Scientist: The target is a bacterial DUF4258 domain-containing protein.

Target sequence: MIDSIHFQDMLNERQIKREWVDSAISNPDRIEDRDDGTRHYIKQIPEYGNRWLRVVTNVISMPEKSITAFFDRRIRRTR

Starting minibinder sequence: SPEEDREDRDKVEDITYYATGLSYYIAKLVGEDSGIKKIKIAAYLKKFNSIFSSFKNVVATEPKAKVRALADRYAKDMSATFKKVNQVLQ

Predicted structure:
């Protein structure tokens, strides 16, 4: 499964644990829905320097499918 | 200013991560579809990658002020192309 393999490879390259992705989807700090059909799950990760994780999915896909994830540096780390 | 430079780098990096992920995802959709859907999605993938290549070239070759002025437009155009992909899927 290419999407599953590539998505996991992206997580590894970006030092993102799968459990953080799962947590952002299940218990996000913020959700942004965009008109292109993407949903952005945003969660601060205290165990990784309070970095802000952005998980991007396609909600037009049934079931909802993960597209990418990265630490969003434009969201400043806060205390 | 140093702070503006950092913000610009962060924006460029975020757009790059976003676009790389979308490009791969659309390519996967091309591989999974057939017939007219595959043809349409493949055409949108080509358009998406052309926009992304232009973004990368601007980042690599143009002054910071030009990159700053154009970055949001490149991101918007890539998002609009992905919207078209989703319209084909519906």
């Amino acid at each position: 499964m290419i999407d599953s393999i590539h998505f996991q490879d992206m997580l590894n390259e970006r030092q993102i644990k799968r459990e953080w992705v799962d947590s952002a989807i299940s218990n996000p700090d913020r959700i942004e829905d965009r008109d292109d059909g993407t949903r952005h799950y945003i969660k601060q990760i205290p165990e990784y320097g309070n970095r802000w994780l952005r998980v991007v999915t396609n909600v037009i896909s049934m079931p909802e499918k993960s597209i990418t994830a990265f630490f969003d540096r434009r969201i400043r780390r806060t205390r | 200013s140093p702070e503006e430079d950092r913000e610009d780098r962060d924006k460029v990096e975020d757009i790059t991560y976003y676009a790389t992920g979308l490009s791969y995802y659309i390519a996967k959709l091309v591989g999974e579809d057939s017939g007219i859907k595959k043809i349409k999605i493949a055409a949108y993938l080509k358009k998406f990658n052309s926009i992304f290549s232009s973004f990368k070239n601007v980042v690599a070759t143009e002054p910071k002020a030009k990159v700053r002025a154009l970055a949001d437009r490149y991101a918007k155009d890539m998002s609009a192309t992905f919207k078209k992909v989703n319209q084909v899927l519906q």

Colleague: All structures and binding outcomes here are computer predictions, not measurements.

Scientist: The first step changes the binder's K to Y at position 83 and N to Y at position 86, in helix 3. K83 forms a salt bridge with target D35, while N86 hydrogen-bonds to target N58 and the D36 backbone. What happens?

Colleague: Predicted binding is far weaker, with no reliable pose. Losing those polar contacts may explain it, though neither substitution is isolated. The starting design remains the template we build on.

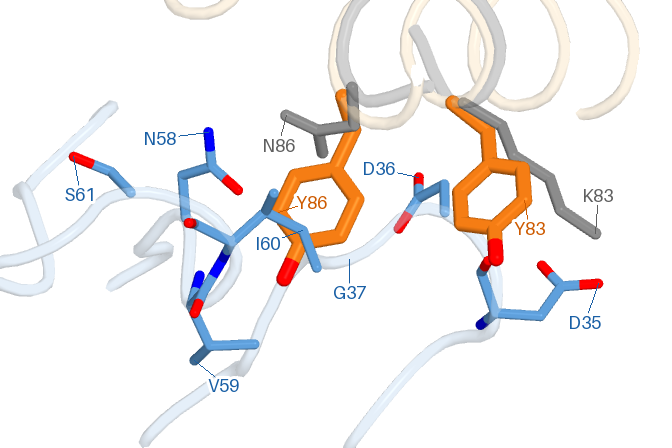
K to Y at position 83 and N to Y at position 86, overlaid on the earlier pose, with old side chains gray, new ones orange and target residues, including D35, D36 and N58, blue. Dashes in these pictures mark polar contacts in a single prediction; the description keeps to bonds found in a majority of the models.

Scientist: What about N to W at position 86 with Q to Y at position 90? Both original residues rest against target I60.

Colleague: This variant is predicted to bind far more weakly, and its placement is uncertain. The large rings may be hard to accommodate.

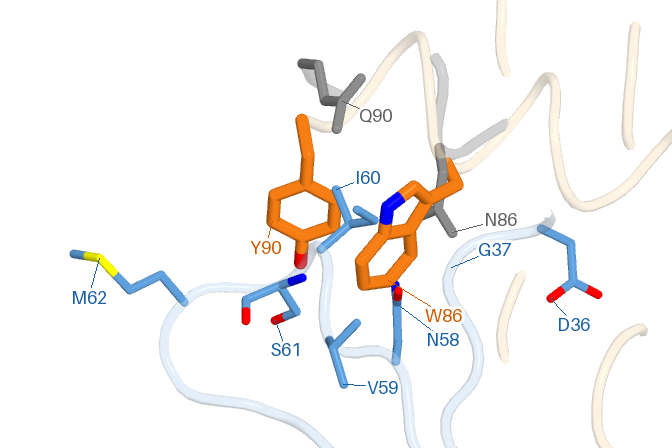
N to W at position 86 and Q to Y at position 90, overlaid on the earlier pose near target N58 and I60.

Scientist: In helix 1, take L to F at position 22 and Y to R at position 25. Both originals touch target I67, and Y25 also contacts target K65 and hydrogen-bonds to N58.

Colleague: Predicted binding is much weaker, without a dependable pose. Arginine near target K65 could be repelled, but the pair leaves the cause open.

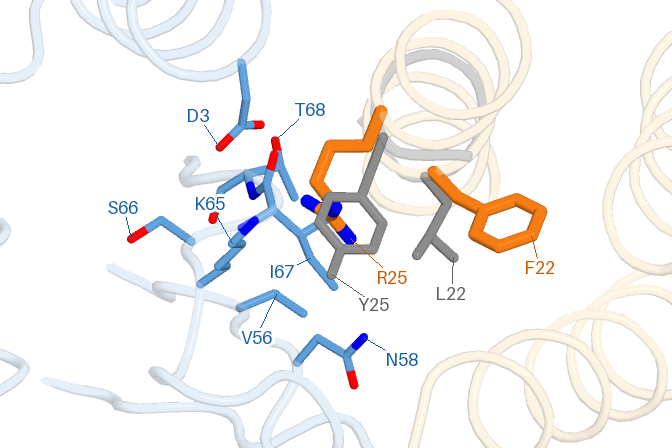
L to F at position 22 and Y to R at position 25, overlaid on the earlier pose near target N58, K65 and I67.

Scientist: And K to Y at position 11 with N to S at position 86? K11 lies against the similarly charged target R74, and N86 links target D36 and N58.

Colleague: The pair is predicted to bind more weakly. Y11 still touches R74, and S86 keeps the D36 backbone bond but loses N58 and I60. Serine may be too short, although binder Y18 also loses its hydrogen bond to target D36.

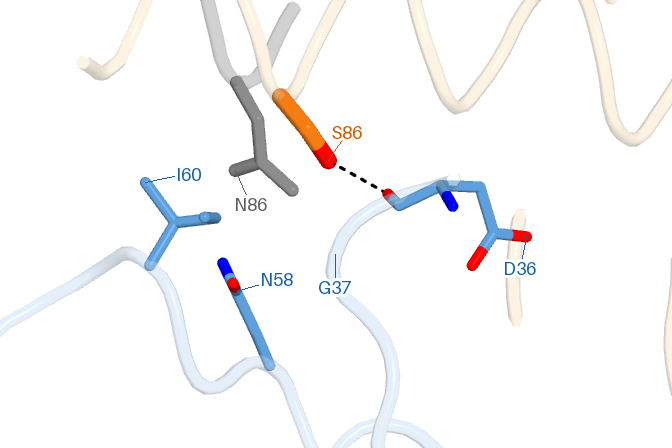
N to S at position 86, near target D36, N58 and I60.

Scientist: Next come E to W at position 3 and D to E at position 14. E3 pairs with target R76, while D14 sits against target F70, D72 and R74.

Colleague: Binding is predicted to be far weaker, and no trustworthy pose emerges. Removing the salt bridge could matter, as could extending a negative charge toward D72.

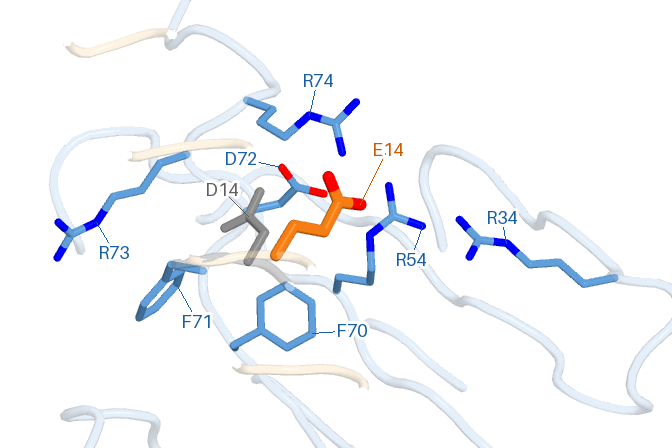
D to E at position 14, overlaid on the earlier pose near target F70, D72 and R74.

Scientist: What does L to F at position 89 do? That helix 3 leucine only grazes target N58.

Colleague: It makes predicted binding far weaker. There is no reliable pose, and so slight an original contact doesn't explain the result.

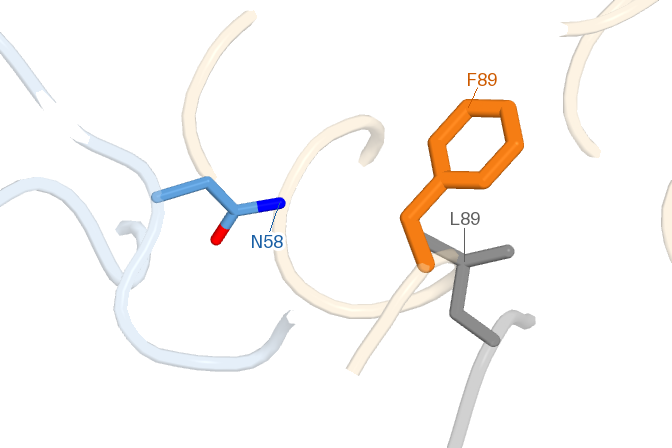
L to F at position 89, overlaid on the earlier pose near target N58.

Scientist: Consider Y to I at position 18 with K to S at position 83. Y18 hydrogen-bonds to target D36 and touches H40, V56 and F70. K83 contacts target D35 and D36.

Colleague: This variant is predicted to bind more tightly and becomes the template. I18 keeps only F70, S83 keeps only D36, and binder S79 now nestles against D36 too. Smaller side chains may let the helices settle better despite the lost bonds, but neither substitution can take sole credit.

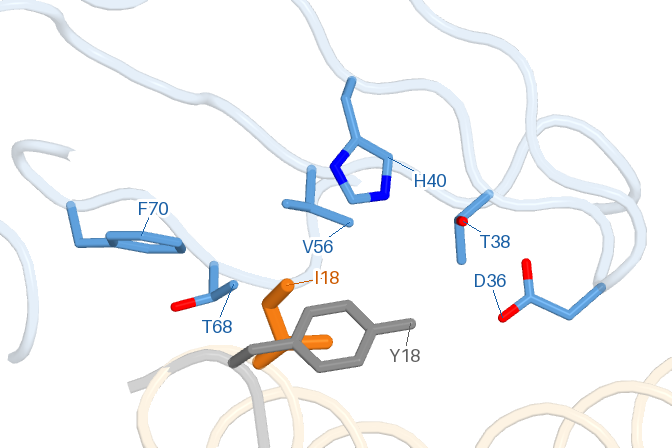
Y to I at position 18, near target D36, H40, V56 and F70.

Scientist: How about K to E at position 28? This helix 1 lysine touches target S4 and lies near K65.

Colleague: Predicted binding is stronger, and the substitution joins the template. E28 keeps the S4 contact, forms a salt bridge with target K65, and touches target I5 while hydrogen-bonding to its backbone. Turning repulsion into attraction probably explains the gain.

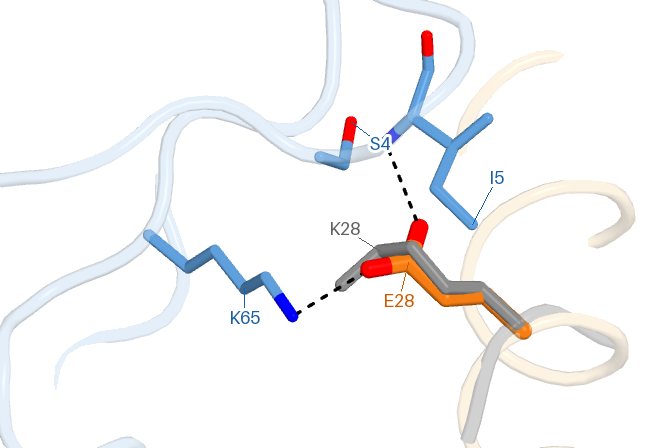
K to E at position 28, near target S4, I5 and K65.

Scientist: Now take N to W at position 86 alone, replacing the asparagine that bonds to target D36 and N58.

Colleague: It is predicted to bind more weakly than the template. W86 lies against target I60 and S61 but makes neither hydrogen bond. The added surface apparently cannot compensate.

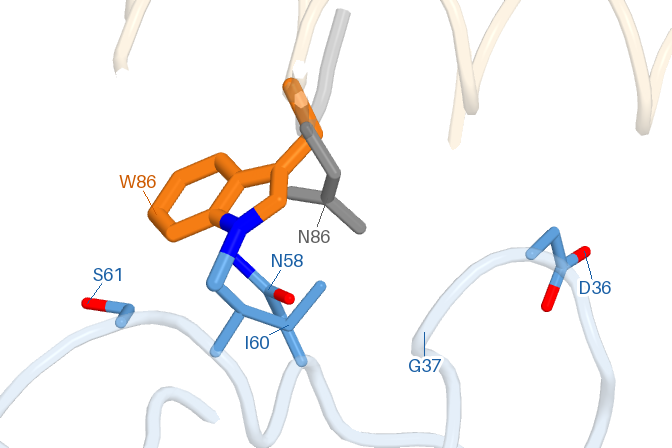
N to W at position 86, near target D36, N58, I60 and S61.

Scientist: What of D to N at position 14 with Y to W at position 25? D14 is near the negative target D72, and Y25 hydrogen-bonds to target N58.

Colleague: Predicted binding is about the same, so the template stays. N14 hydrogen-bonds to D72, while W25 loses the N58 bond, retains the packing and reaches target S61. The effects may cancel, or both may be small.

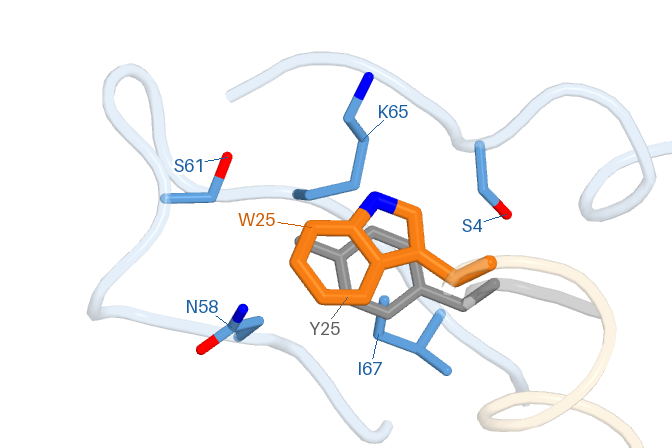
Y to W at position 25, near target N58, S61, K65 and I67.

Scientist: And N to Y at position 86 alone, where asparagine contacts target D36, N58 and I60?

Colleague: Predicted binding is far weaker. Y86 touches target D36, G37 and I60 without the hydrogen bonds. Serine, tryptophan and tyrosine all lose the N58 bond, suggesting that asparagine's reach and amide group suit this site.

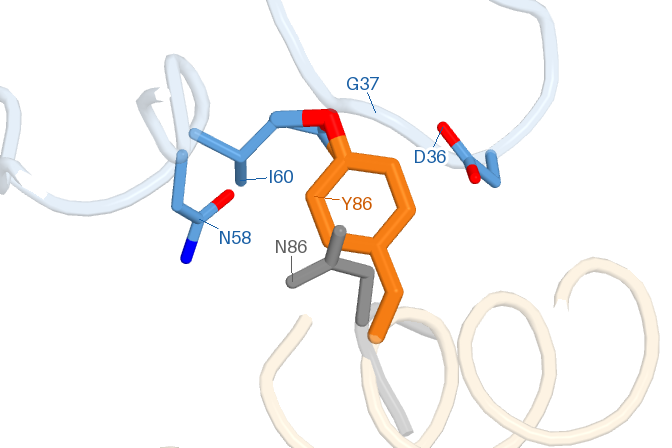
N to Y at position 86, near target D36, G37, N58 and I60.

Scientist: In the template, binder E7 forms a salt bridge with target R76. What follows from E to I at position 7?

Colleague: Predicted binding barely changes, and E7 stays. I7 has no lasting target contact, so that salt bridge seems to contribute little.

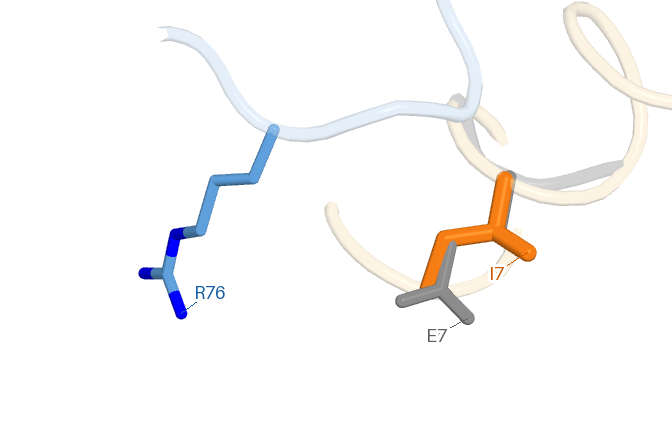
E to I at position 7, near target R76.

Scientist: Then G to V at position 21? This helix 1 glycine just brushes target M10, I67 and T68.

Colleague: The variant is predicted to bind far more weakly. V21 presses against those residues, but binder D14 loses its packing with target F70 and R74, as does binder S79 with target D36. The branched side chain probably wedges the surfaces apart where glycine allows a close approach.

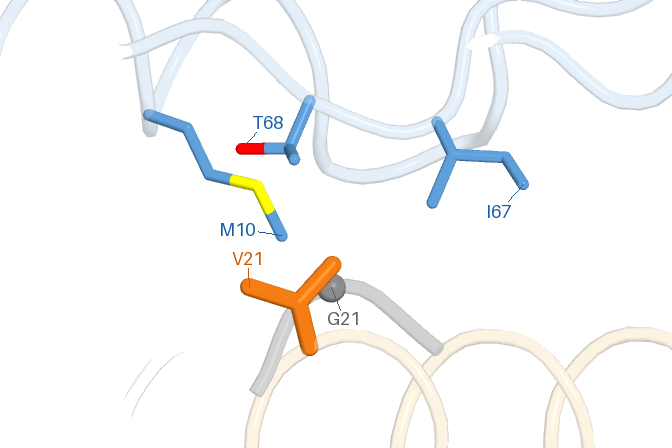
G to V at position 21, near target M10, I67 and T68.

Scientist: What about D to N at position 10, which lies against target R73 and R74?

Colleague: Predicted binding is essentially unchanged, and the template stands. N10 keeps both contacts and hydrogen-bonds to the R73 backbone, perhaps offsetting the loss of negative charge beside the arginines.

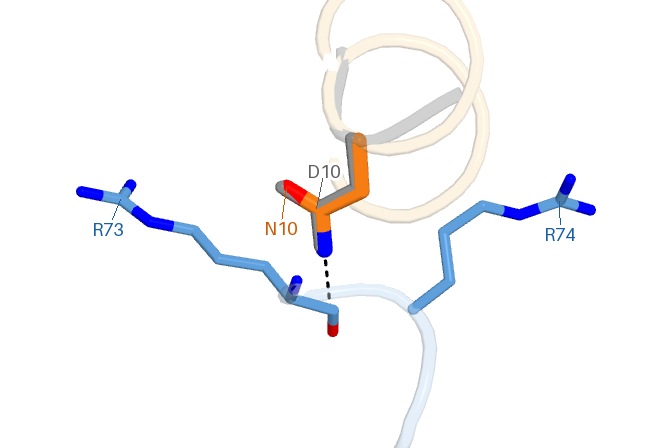
D to N at position 10, near target R73 and R74.

Scientist: Binder Y24 leans on target H6 and M10. How does Y to E at position 24 fare?

Colleague: It is predicted to bind about as tightly and isn't carried forward. E24 touches the same residues, so the ring appears dispensable.

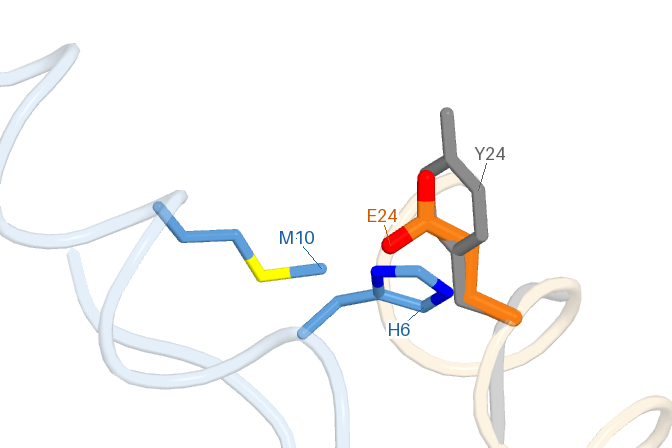
Y to E at position 24, near target H6 and M10.

Scientist: Take D to T at position 14 with S to R at position 79. D14 touches target F70 and R74 near D72, and S79 hydrogen-bonds to target D36.

Colleague: Predicted binding stays similar, and neither is kept. T14 hydrogen-bonds to D72 and R74, while R79 loses the D36 bond and approaches the positive target R34. A gain at one site could mask a cost at the other.

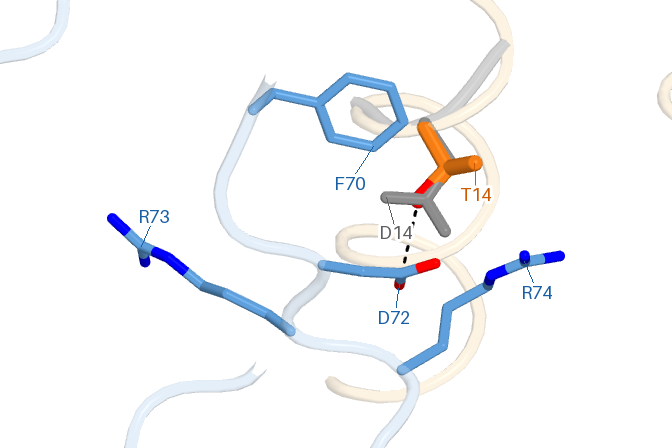
D to T at position 14, near target F70, D72 and R74.

Scientist: And Y to N at position 17, where the ring meets target R14 and F70?

Colleague: There is little change in predicted binding, so Y17 remains. N17 retains both contacts and hydrogen-bonds to R14, which may make up for its smaller surface.

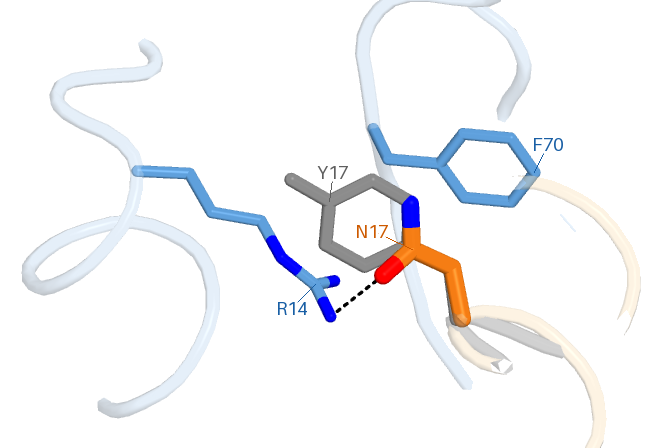
Y to N at position 17, near target R14 and F70.

Scientist: What about K to R at position 11, beside target R74, with L to F at position 22, against target I67?

Colleague: Predicted binding is comparable, leaving the template unchanged. R11 still puts positive charge near R74, and F22 touches target T38 as well as I67. Phenylalanine seems tolerated, which points toward arginine at position 25 as the problem in the third step, though that template differs.

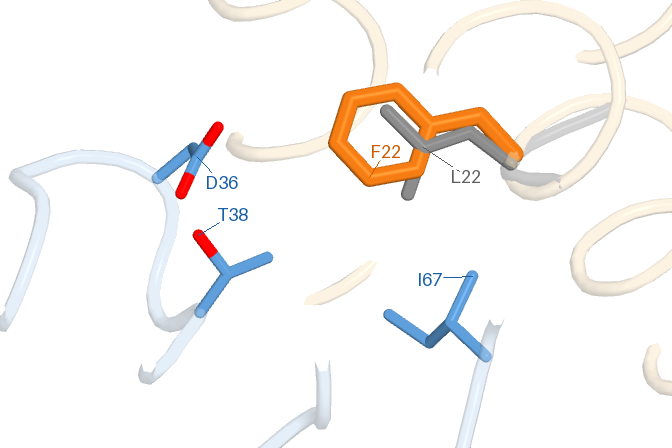
L to F at position 22, near target T38 and I67.

Scientist: Consider E to I at position 28 with S to R at position 79. E28 bonds to target K65 and the I5 backbone, and S79 to target D36.

Colleague: Predicted binding is weaker. I28 touches target S4, I5 and H6, and R79 touches D36, but those polar bonds are gone. Losing glutamate is a plausible cause given its earlier benefit, although R79 may contribute.

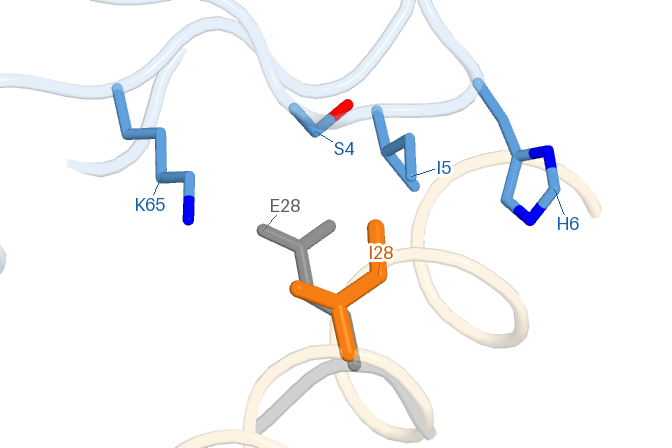
E to I at position 28, near target S4, I5, H6 and K65.

Scientist: Which design ranks highest overall?

Colleague: The template carrying Y to I at position 18, K to E at position 28 and K to S at position 83. It is predicted to bind far more tightly than the start.

Its sequence: SPEEDREDRDKVEDITYIATGLSYYIAELVGEDSGIKKIKIAAYLKKFNSIFSSFKNVVATEPKAKVRALADRYAKDMSATFSKVNQVLQ

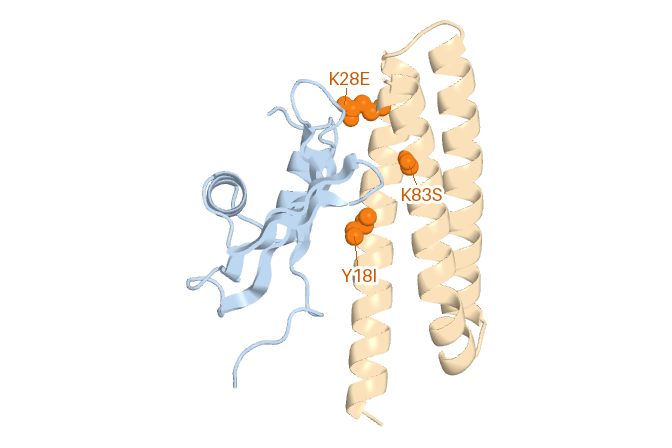
The whole final complex, with the target pale blue, the binder pale orange and side chains that differ from the start as orange spheres.

Scientist: So what does this target want from a binder?

Colleague: The predictions favor helices 1 and 3 sitting close to the target, held by well-placed polar groups. The clearest preferences are glutamate at binder position 28, facing target K65 and the I5 backbone, and asparagine at 86, linking target N58 and the D36 backbone. Isoleucine at 18 and serine at 83 are favored as a pair.

Binder L22 and Y25 cover target I67, and these positions seem to suit a hydrophobic and an aromatic side chain respectively. Binder F82 lies against target D36, T38 and N58, though no substitution tests it. Positions 7, 10, 17 and 24 each tolerate the replacement tried.

The predictions argue against valine in place of glycine at 21, large rings at 86, phenylalanine at 89 and positive charge near target K65. An added contact seems to help only when it leaves the surrounding fit intact.